The starting design is a 71-residue minibinder whose three helices cradle a stretch near the C-terminus of the target, an archaeal KaiC domain-containing protein.

Target sequence: MVTLLKTGVEGLDSIFKGGVREGSNLLLIGPPGTGKSILTMQFLVEGAKNKEPGLCILYESEIEDYLLYADSLKIPLRKYVDAKIITIIKQSTTVQKIPTFSTPLEQIKKGKVTRIVLDSLTMFGYIHSENTKSFRFEVLKFLSLMKGYTLLATAESADLSIDKHSAKTEEFLFDGVIHVTKIRQESTFERVLNITKIRGQQHLLNIYPFFIEEGGVHVYPDQLPFALISHDENIRSGKKVQKK

Starting design: SSEESSRTIYAALRELTKMMKAKGFSQEEIYSFQLNDPEFRRLYRQYVRSKDPRRREELLQQMKELIRNLQ

Modelled complex:
């Protein structure tokens, strides 16, 4: 029996066929300004609405800035932090190892935490740049400590010239990967979300538009990105619809 | 604005998708139509490029008529 947890992101649960598998580890990757932190806020709030304790491990932003951002979008994160259902831990960028090793791990065990957010895993790589251990090894160690918890970790893909070997190696460490990006189309742009499974099946389309609006990210699972419709080359994906 | 225009474009596409669902088309059939029907793609491309609200409304009505005539 697989328990599914709702993501708290409108439209996303249908793409996941009811939600994310409890105990799975998810990676949310994309450039800055694509809504990664917003998705993490919605994820934690959804758990808190169901009385499921949550933990947020922040590397990049200050706690108050994270809360103010949620406030600006009418995401009730502060309410659940004040009620101590969600705990936010700010970690220094000078920490040489994953912050879940001592204090956060004890709090996870004591609080019966269900949902964990780490924002951002990319800053973790900077912390370990002079370490004898590889960034990949530290990610593996962190994920092993997360067994039994549902994790949503964020990472940046802001620089294609970064000497990452295939990002696919680190992505394979996760049970699921969500890519977010912006596509510029003439005088407009659209934000798109692409879900990659570790052993993904061929789908003709696995990319969805989304907007950042009041309440957070809203994914449109029944819509195609307009860039795909505007493309000159046709793509067939099943039964044709006939005209009168 | 760029973002406001994008919201308008998606609202129109969502309305057209709802019309096809109401006629009993599956999501796969809707995608196939939107990706492959030459007349729909031409109208939609013109819709996306237009900045004139009156022209956009005309194009939207043409796309609606196209959908109404589907089997």
């Amino acid at each position: 029996m697989v328990t599914l947890l709702k993501t708290g992101v409108e439209g996303l649960d249908s793409i996941f066929k009811g939600g994310v598998r409890e105990g799975s580890n998810l990676l949310l990757i994309g450039p800055p300004g694509t809504g990664k932190s917003i998705l993490t806020m919605q994820f934690l709030v959804e758990g808190a609405k169901n009385k499921e304790p949550g933990l947020c491990i922040l590397y990049e932003s200050e706690i108050e800035d994270y809360l103010l951002y949620a406030d600006s979008l009418k995401i009730p994160l502060r309410k659940y932090v004040d009620a101590k259902i969600i705990t936010i831990i700010k970690q220094s960028t000078t920490v040489q190892k994953i912050p879940t090793f001592s204090t956060p791990l004890e709090q996870i065990k004591k609080g019966k935490v269900t949902r964990i957010v780490l924002d951002s895993l990319t800053m973790f790589g900077y912390i370990h740049s002079e370490n004898t251990k590889s960034f990949r090894f530290e990610v593996l160690k962190f994920l092993s400590l997360m067994k039994g918890y549902t994790l949503l970790a964020t990472a940046e893909s802001a620089d294609l010239s970064i000497d990452k070997h295939s990002a696919k190696t680190e992505e394979f460490l996760f049970d699921g990967v969500i890519h977010v990006t912006k596509i510029r189309q003439e005088s407009t742009f659209e934000r798109v979300l692409n879900i990659t499974k570790i052993r993904g099946q061929q789908h003709l389309l696995n990319i969805y538009p989304f907007f950042i609006e009041e309440g957070g990210v809203h994914v449109y699972p029944d819509q195609l990105p307009f860039a795909l419709i505007s493309h000159d080359e046709n793509i067939r994906s099943g039964k044709k619809v006939q005209k009168k | 604005s760029s973002e406001e225009s994008s919201r308008t474009i998606y609202a129109a596409l969502r309305e057209l998708t709802k019309m096809m669902k109401a006629k009993g088309f599956s999501q796969e059939e809707i995608y196939s139509f939107q990706l492959n029907d030459p007349e729909f793609r031409r109208l939609y491309r013109q819709y996306v490029r237009s900045k004139d609200p009156r022209r956009r409304e005309e194009l939207l009505q043409q796309m609606k008529e196209l959908i109404r005539n589907l089997q």

Residues numbered above 100 belong to the target, and the rest to the binder. Helix 1 runs along Phe189, Phe211 and Phe226, helix 2 rests against Asp222 and Leu224, and helix 3 covers Ile229 and Ser230. All structures and outcomes here come from a prediction model and may not reflect real binding.

Problem: Is the target predicted to be bound less tightly after E29V and F33K?

Solution: No, about equally tightly, the model predicts. Neither helix 2 position holds a steady contact before or after, which probably explains the tolerance. The starting design remains the running best.

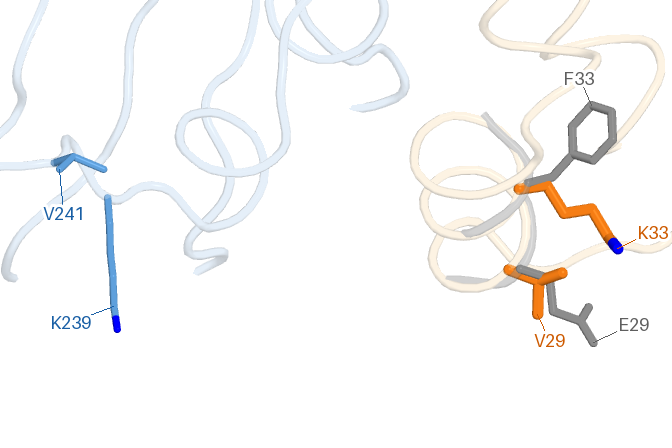
E29V and F33K near target Lys239 and Val241, with old side chains gray, new ones orange and target residues blue. The close-ups each come from a single predicted structure, whose polar contacts are dashed; the description keeps to bonds found in a majority of the models.

Problem: What is the net effect on predicted binding when the running best is altered to give the F25P variant?

Solution: A predicted net loss, so the edit is dropped. Phe25 has no steady target contact, yet the variant cannot be placed reliably. Proline may distort the loop that orients helices 1 and 2.

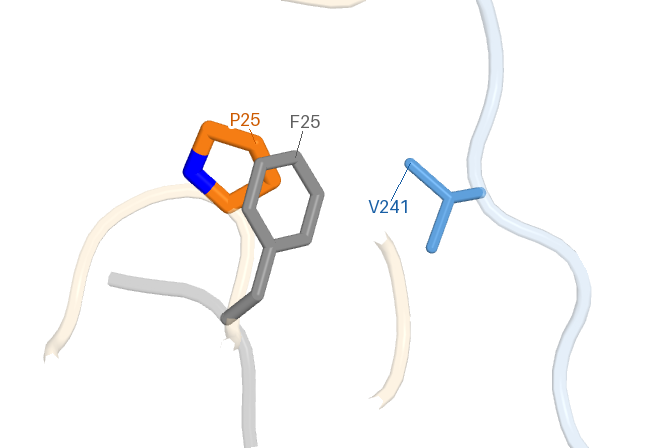
F25P, laid onto the earlier pose, near target Val241.

Problem: Is the variant with E28D and E29R predicted to bind less well than the running best?

Solution: No, comparable binding is expected, and neither edit is kept. These helix 2 side chains stay clear of lasting contact, so even a charge reversal seems to matter little.

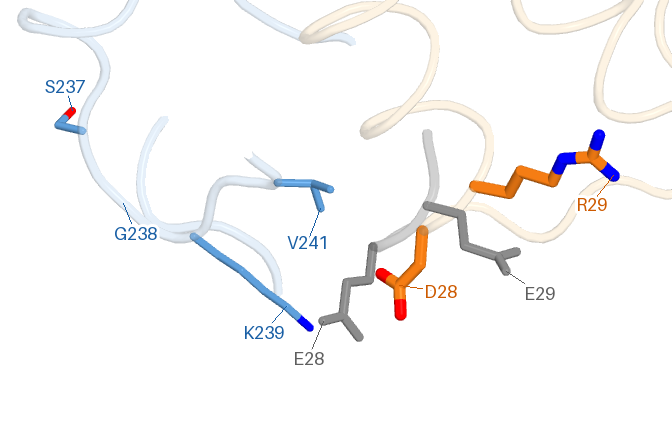
E28D and E29R near target Ser237, Lys239 and Val241.

Problem: Should Y10H be considered a predicted gain-of-binding variant?

Solution: Yes, the predicted gain is large, and this becomes the running best. In helix 1, Tyr10 hydrogen-bonds to Glu190 and the Phe226 backbone. His10 gives up those bonds, keeps Phe211 and Phe226 as neighbors, and adds Tyr220. Meanwhile Leu13 reaches Phe226, and Tyr31 shifts its backbone hydrogen bond from Pro221 to Gln223. The smaller ring may let the binder settle better among the target's aromatic residues.

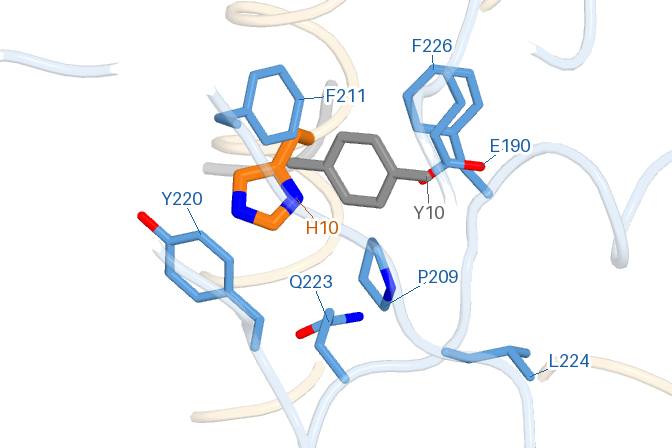
Y10H among target Glu190, Phe211, Tyr220 and Phe226.

Problem: Does R7L make the modelled binder–target association less stable?

Solution: Yes, the modelled association weakens, and Arg7 stays. This helix 1 arginine lies against Phe211 and hydrogen-bonds to the Ile212 backbone. Leucine preserves the packing but cannot donate that bond, a likely cause of the loss.

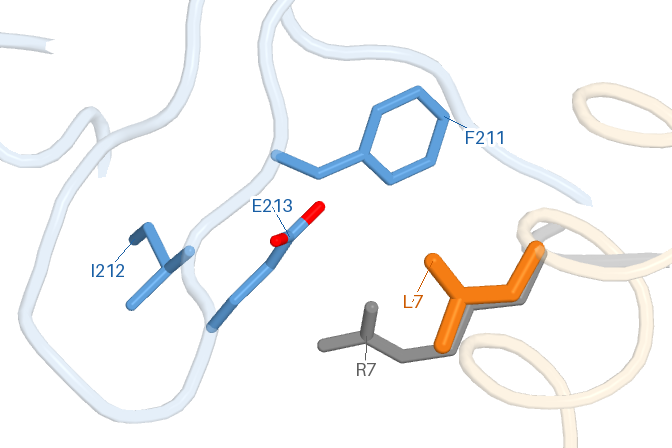
R7L beside target Phe211, Ile212 and Glu213.

Problem: Is the target expected to be bound less tightly after R41K?

Solution: No, predicted binding is about level, and the running best stands. Both long, positive side chains reach from helix 3 to Ile229. Lysine hydrogen-bonds to the backbone of His231 instead of Ile229, apparently an even trade.

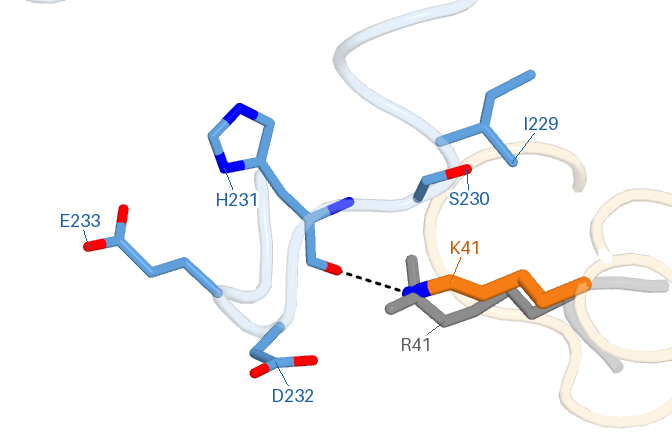
R41K beside target Ile229, Ser230 and His231.

Problem: What is the net effect on computed binding when L13R and Q27V are made together?

Solution: A large predicted loss, and both are discarded. Leu13 in helix 1 nestles against Gln223, Phe226 and Ile229, while Gln27 in helix 2 touches Asp222. The variant has no dependable pose. A bulky, charged arginine plausibly clashes with the hydrophobic patch, though the valine may share the blame.

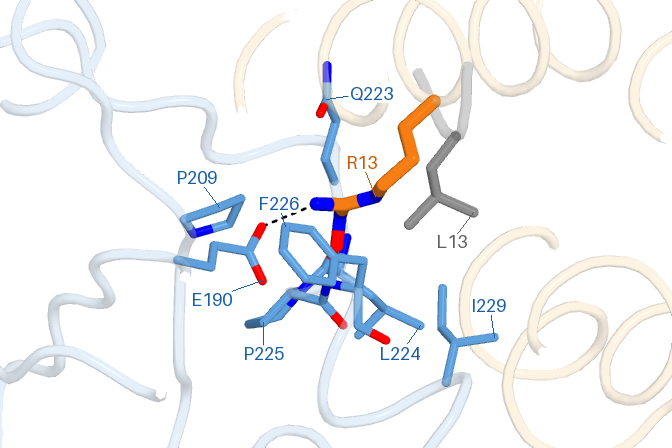
L13R near target Gln223, Phe226 and Ile229.

Problem: Would the variant with S32N and Q34Y be expected to bind less well?

Solution: No, similar binding is expected, so neither is adopted. In helix 2, Ser32 only grazes the target and Asn32 finds no steady partner. Tyr34 rests on Leu224 and Ile229, which glutamine merely brushes, but Leu35 loses Leu228 and Ile229, perhaps cancelling any benefit.

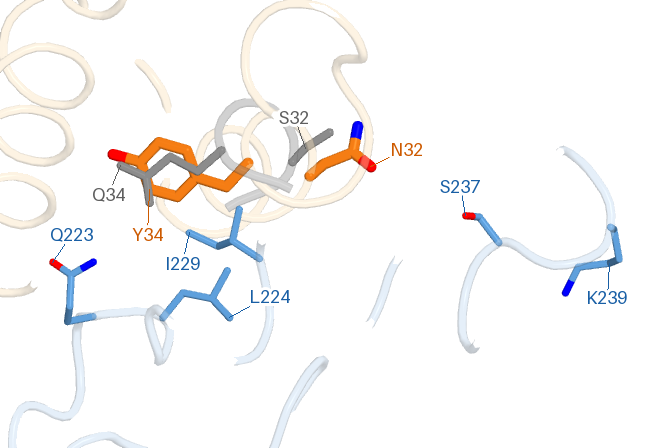
S32N and Q34Y near target Leu224, Ile229, Ser237 and Lys239.

Problem: Should the pairing of S5D and Q34M be considered a predicted gain-of-binding variant?

Solution: Yes, it gains predicted binding, and both edits enter the running best. Position 5 in helix 1 skims Thr188 as either serine or aspartate. Met34 turns a glancing contact into packing on Leu224. A flexible, nonpolar chain should suit that leucine, but the edits' contributions cannot be separated.

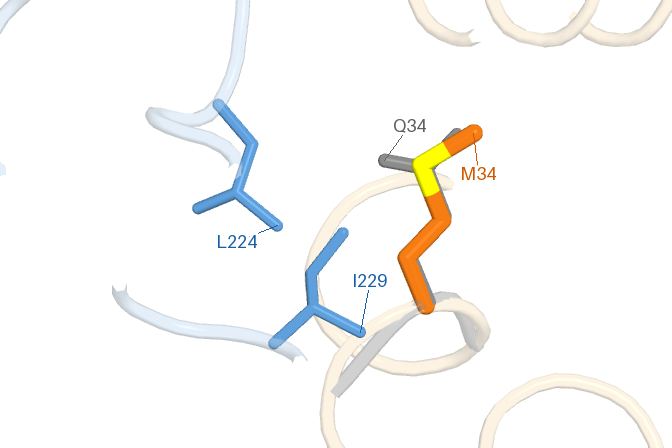
Q34M near target Leu224 and Ile229, with the old binder laid onto the new pose.

Problem: Does E3A make the modelled association less stable?

Solution: No, computed stability is about the same, and Glu3 stays. Alanine gives up helix 1's salt bridge to Arg191 and only brushes Phe189, suggesting that the bridge contributes little.

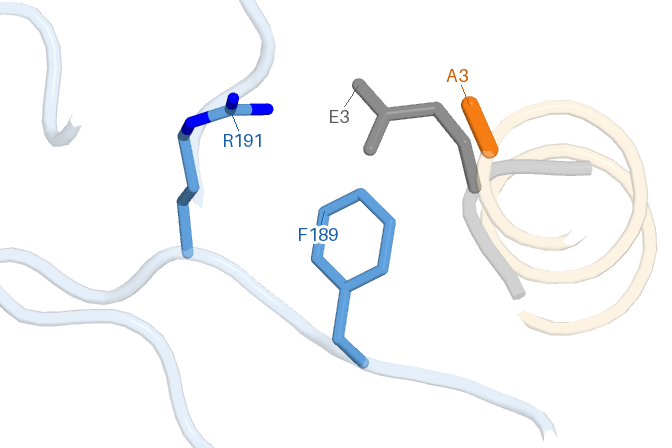
E3A beside target Phe189 and Arg191.

Problem: Is the target predicted to be bound less tightly after R7Q and E28S?

Solution: Yes, less tightly in the prediction, so both are set aside. Ser28 loses only a faint touch on Leu204. Gln7, like leucine earlier, keeps Phe211 but misses the Ile212 backbone. That repetition points toward position 7, without proving it responsible.

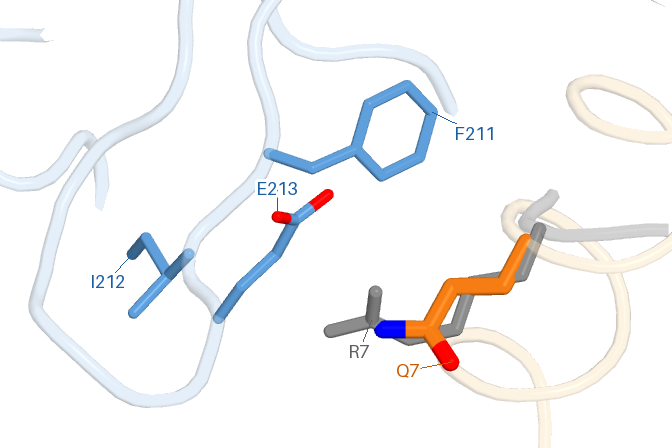
R7Q beside target Phe211, Ile212 and Glu213.

Problem: What is the net effect on predicted binding when the running best receives E3D and M34I?

Solution: A net loss is computed, and neither is kept. Asp3 preserves the salt bridge to Arg191. Ile34 retains Leu224 and adds Ile229, but Phe40 loses its contact with Ile229. Since position 3 tolerates alanine, the stiffer, branched isoleucine is the likelier culprit.

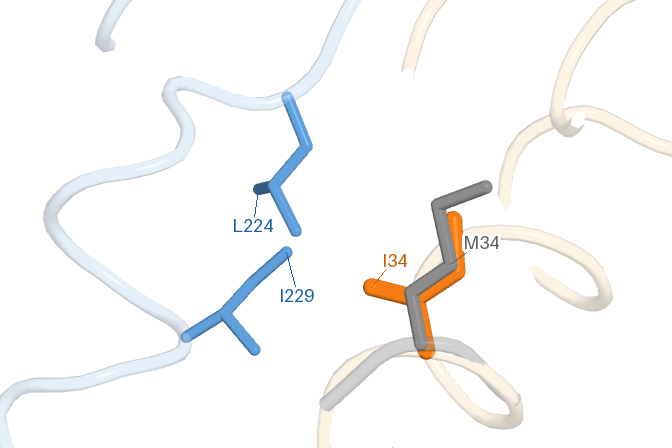
M34I against target Leu224 and Ile229.

Problem: Would the S2N variant be predicted to bind less well?

Solution: No, the prediction is much the same, and Ser2 stays. At the start of helix 1, either small polar residue leans on Phe189.

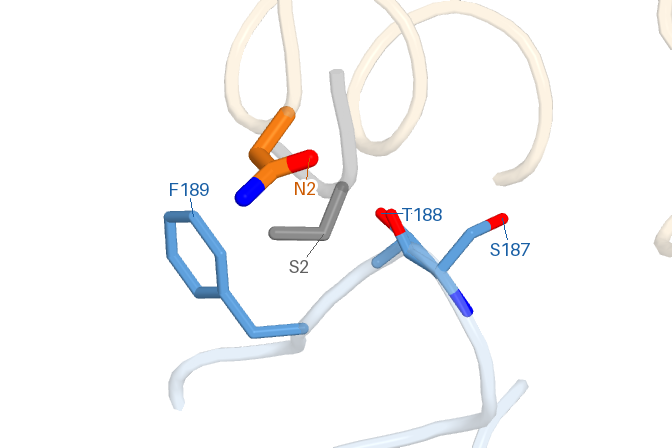
S2N beside target Ser187, Thr188 and Phe189.

Problem: Should Y31L be considered a predicted gain-of-binding variant?

Solution: No, predicted binding falls sharply, and the edit is rejected. From helix 2, Tyr31 packs against Leu205, Gln223 and Leu224 and hydrogen-bonds to the backbone at Gln223 and Leu224. Leucine touches Leu224 and Arg236 but makes no such bonds. This target loop seems to need tyrosine's reach and hydroxyl.

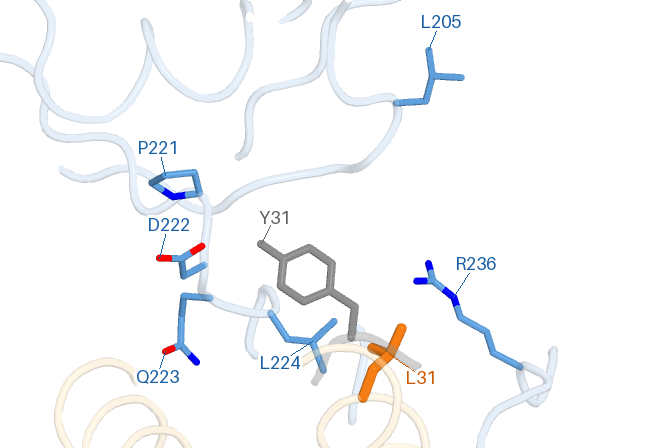
Y31L among target Leu205, Gln223, Leu224 and Arg236.

Problem: Do K21R and E28F make the computed association less stable?

Solution: No, modelled stability barely changes, and the running best stands. In helix 1, Arg21 trades lysine's salt bridge with Asp222 for a hydrogen bond to that residue's backbone. Phe28 finds no lasting partner for its ring.

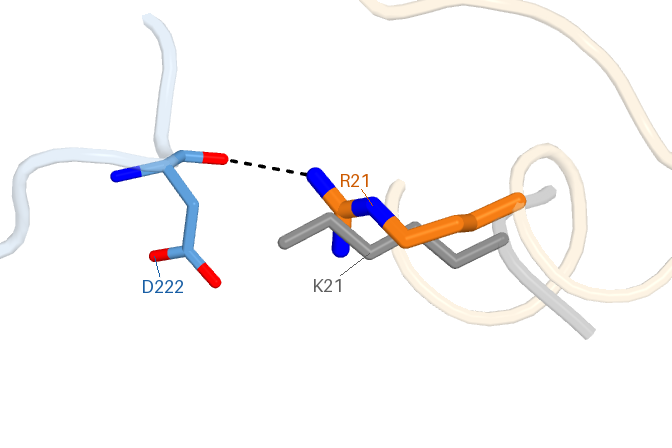
K21R beside target Asp222.

Problem: Is the target expected to be bound less tightly after Y44F?

Solution: No, more tightly, the model predicts, and this becomes the running best. Either ring on helix 3 contacts Phe226, Ile229 and Ser230, so its neighbors alone do not explain the gain. Tyrosine's hydroxyl has no hydrogen-bond partner on the target, and removing it may suit this largely nonpolar surface. Nearby, Arg45 gains a hydrogen bond to the His231 backbone.

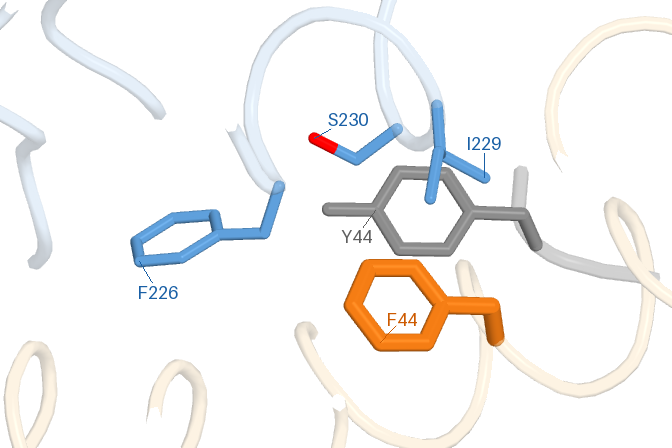
Y44F against target Phe226, Ile229 and Ser230.

Problem: What is the net effect on modelled binding of E3R together with L13A?

Solution: No net effect is predicted, and neither is carried forward. Arg3 keeps Phe189 but loses the Arg191 salt bridge. Ala13 gives up leucine's packing on Phe226 and Ile229, while His10 picks up Pro209. Position 13 appears to tolerate shrinking, at least in this pairing.

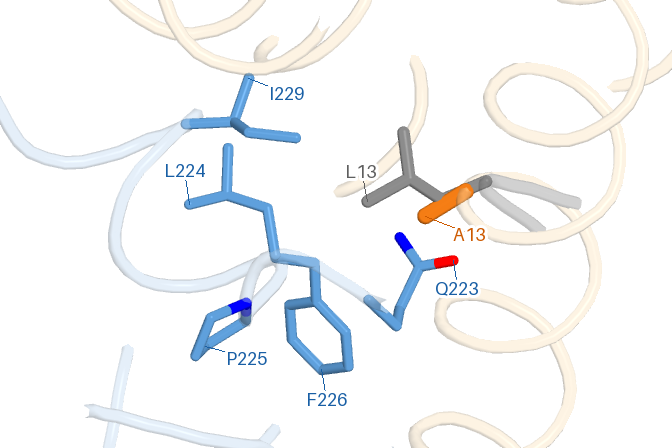
L13A near target Gln223, Phe226 and Ile229.

The best design overall carries S5D, Y10H, Q34M and Y44F. It is predicted to bind far better than the start, with a confidently modelled interface.

Final design: SSEEDSRTIHAALRELTKMMKAKGFSQEEIYSFMLNDPEFRRLFRQYVRSKDPRRREELLQQMKELIRNLQ

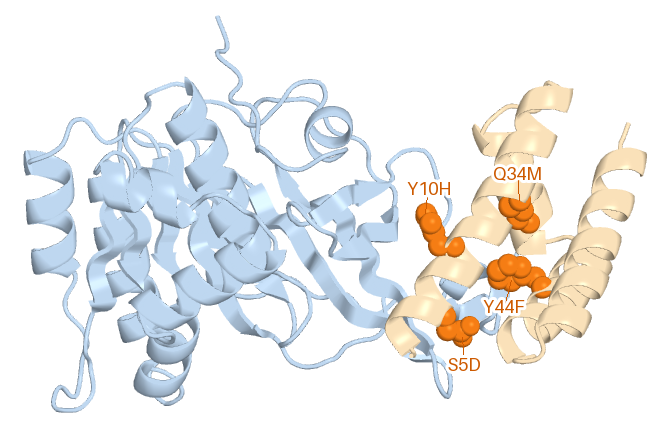
The final complex, target pale blue and binder pale orange, with side chains that differ from the start as orange spheres.

What does this target want from a binder? The predictions favor a compact histidine ring at position 10, among Phe211, Tyr220 and Phe226, and phenylalanine at 44, against Phe226 and Ile229. They favor polar groups that reach the target's backbone: Arg7 at Ile212, and Tyr31 at Gln223 and Leu224. Methionine at 34 appears to suit Leu224, although it arrives together with Asp5. Positions 2, 3, 21, 28, 29, 32 and 33 seem forgiving, and 41 accepts lysine or arginine.

The predictions argue against proline in the loop at 25 and against replacements at 7 or 31 that forfeit those backbone bonds. More tentatively, because each comes with a second edit, they disfavor arginine at 13 and isoleucine at 34.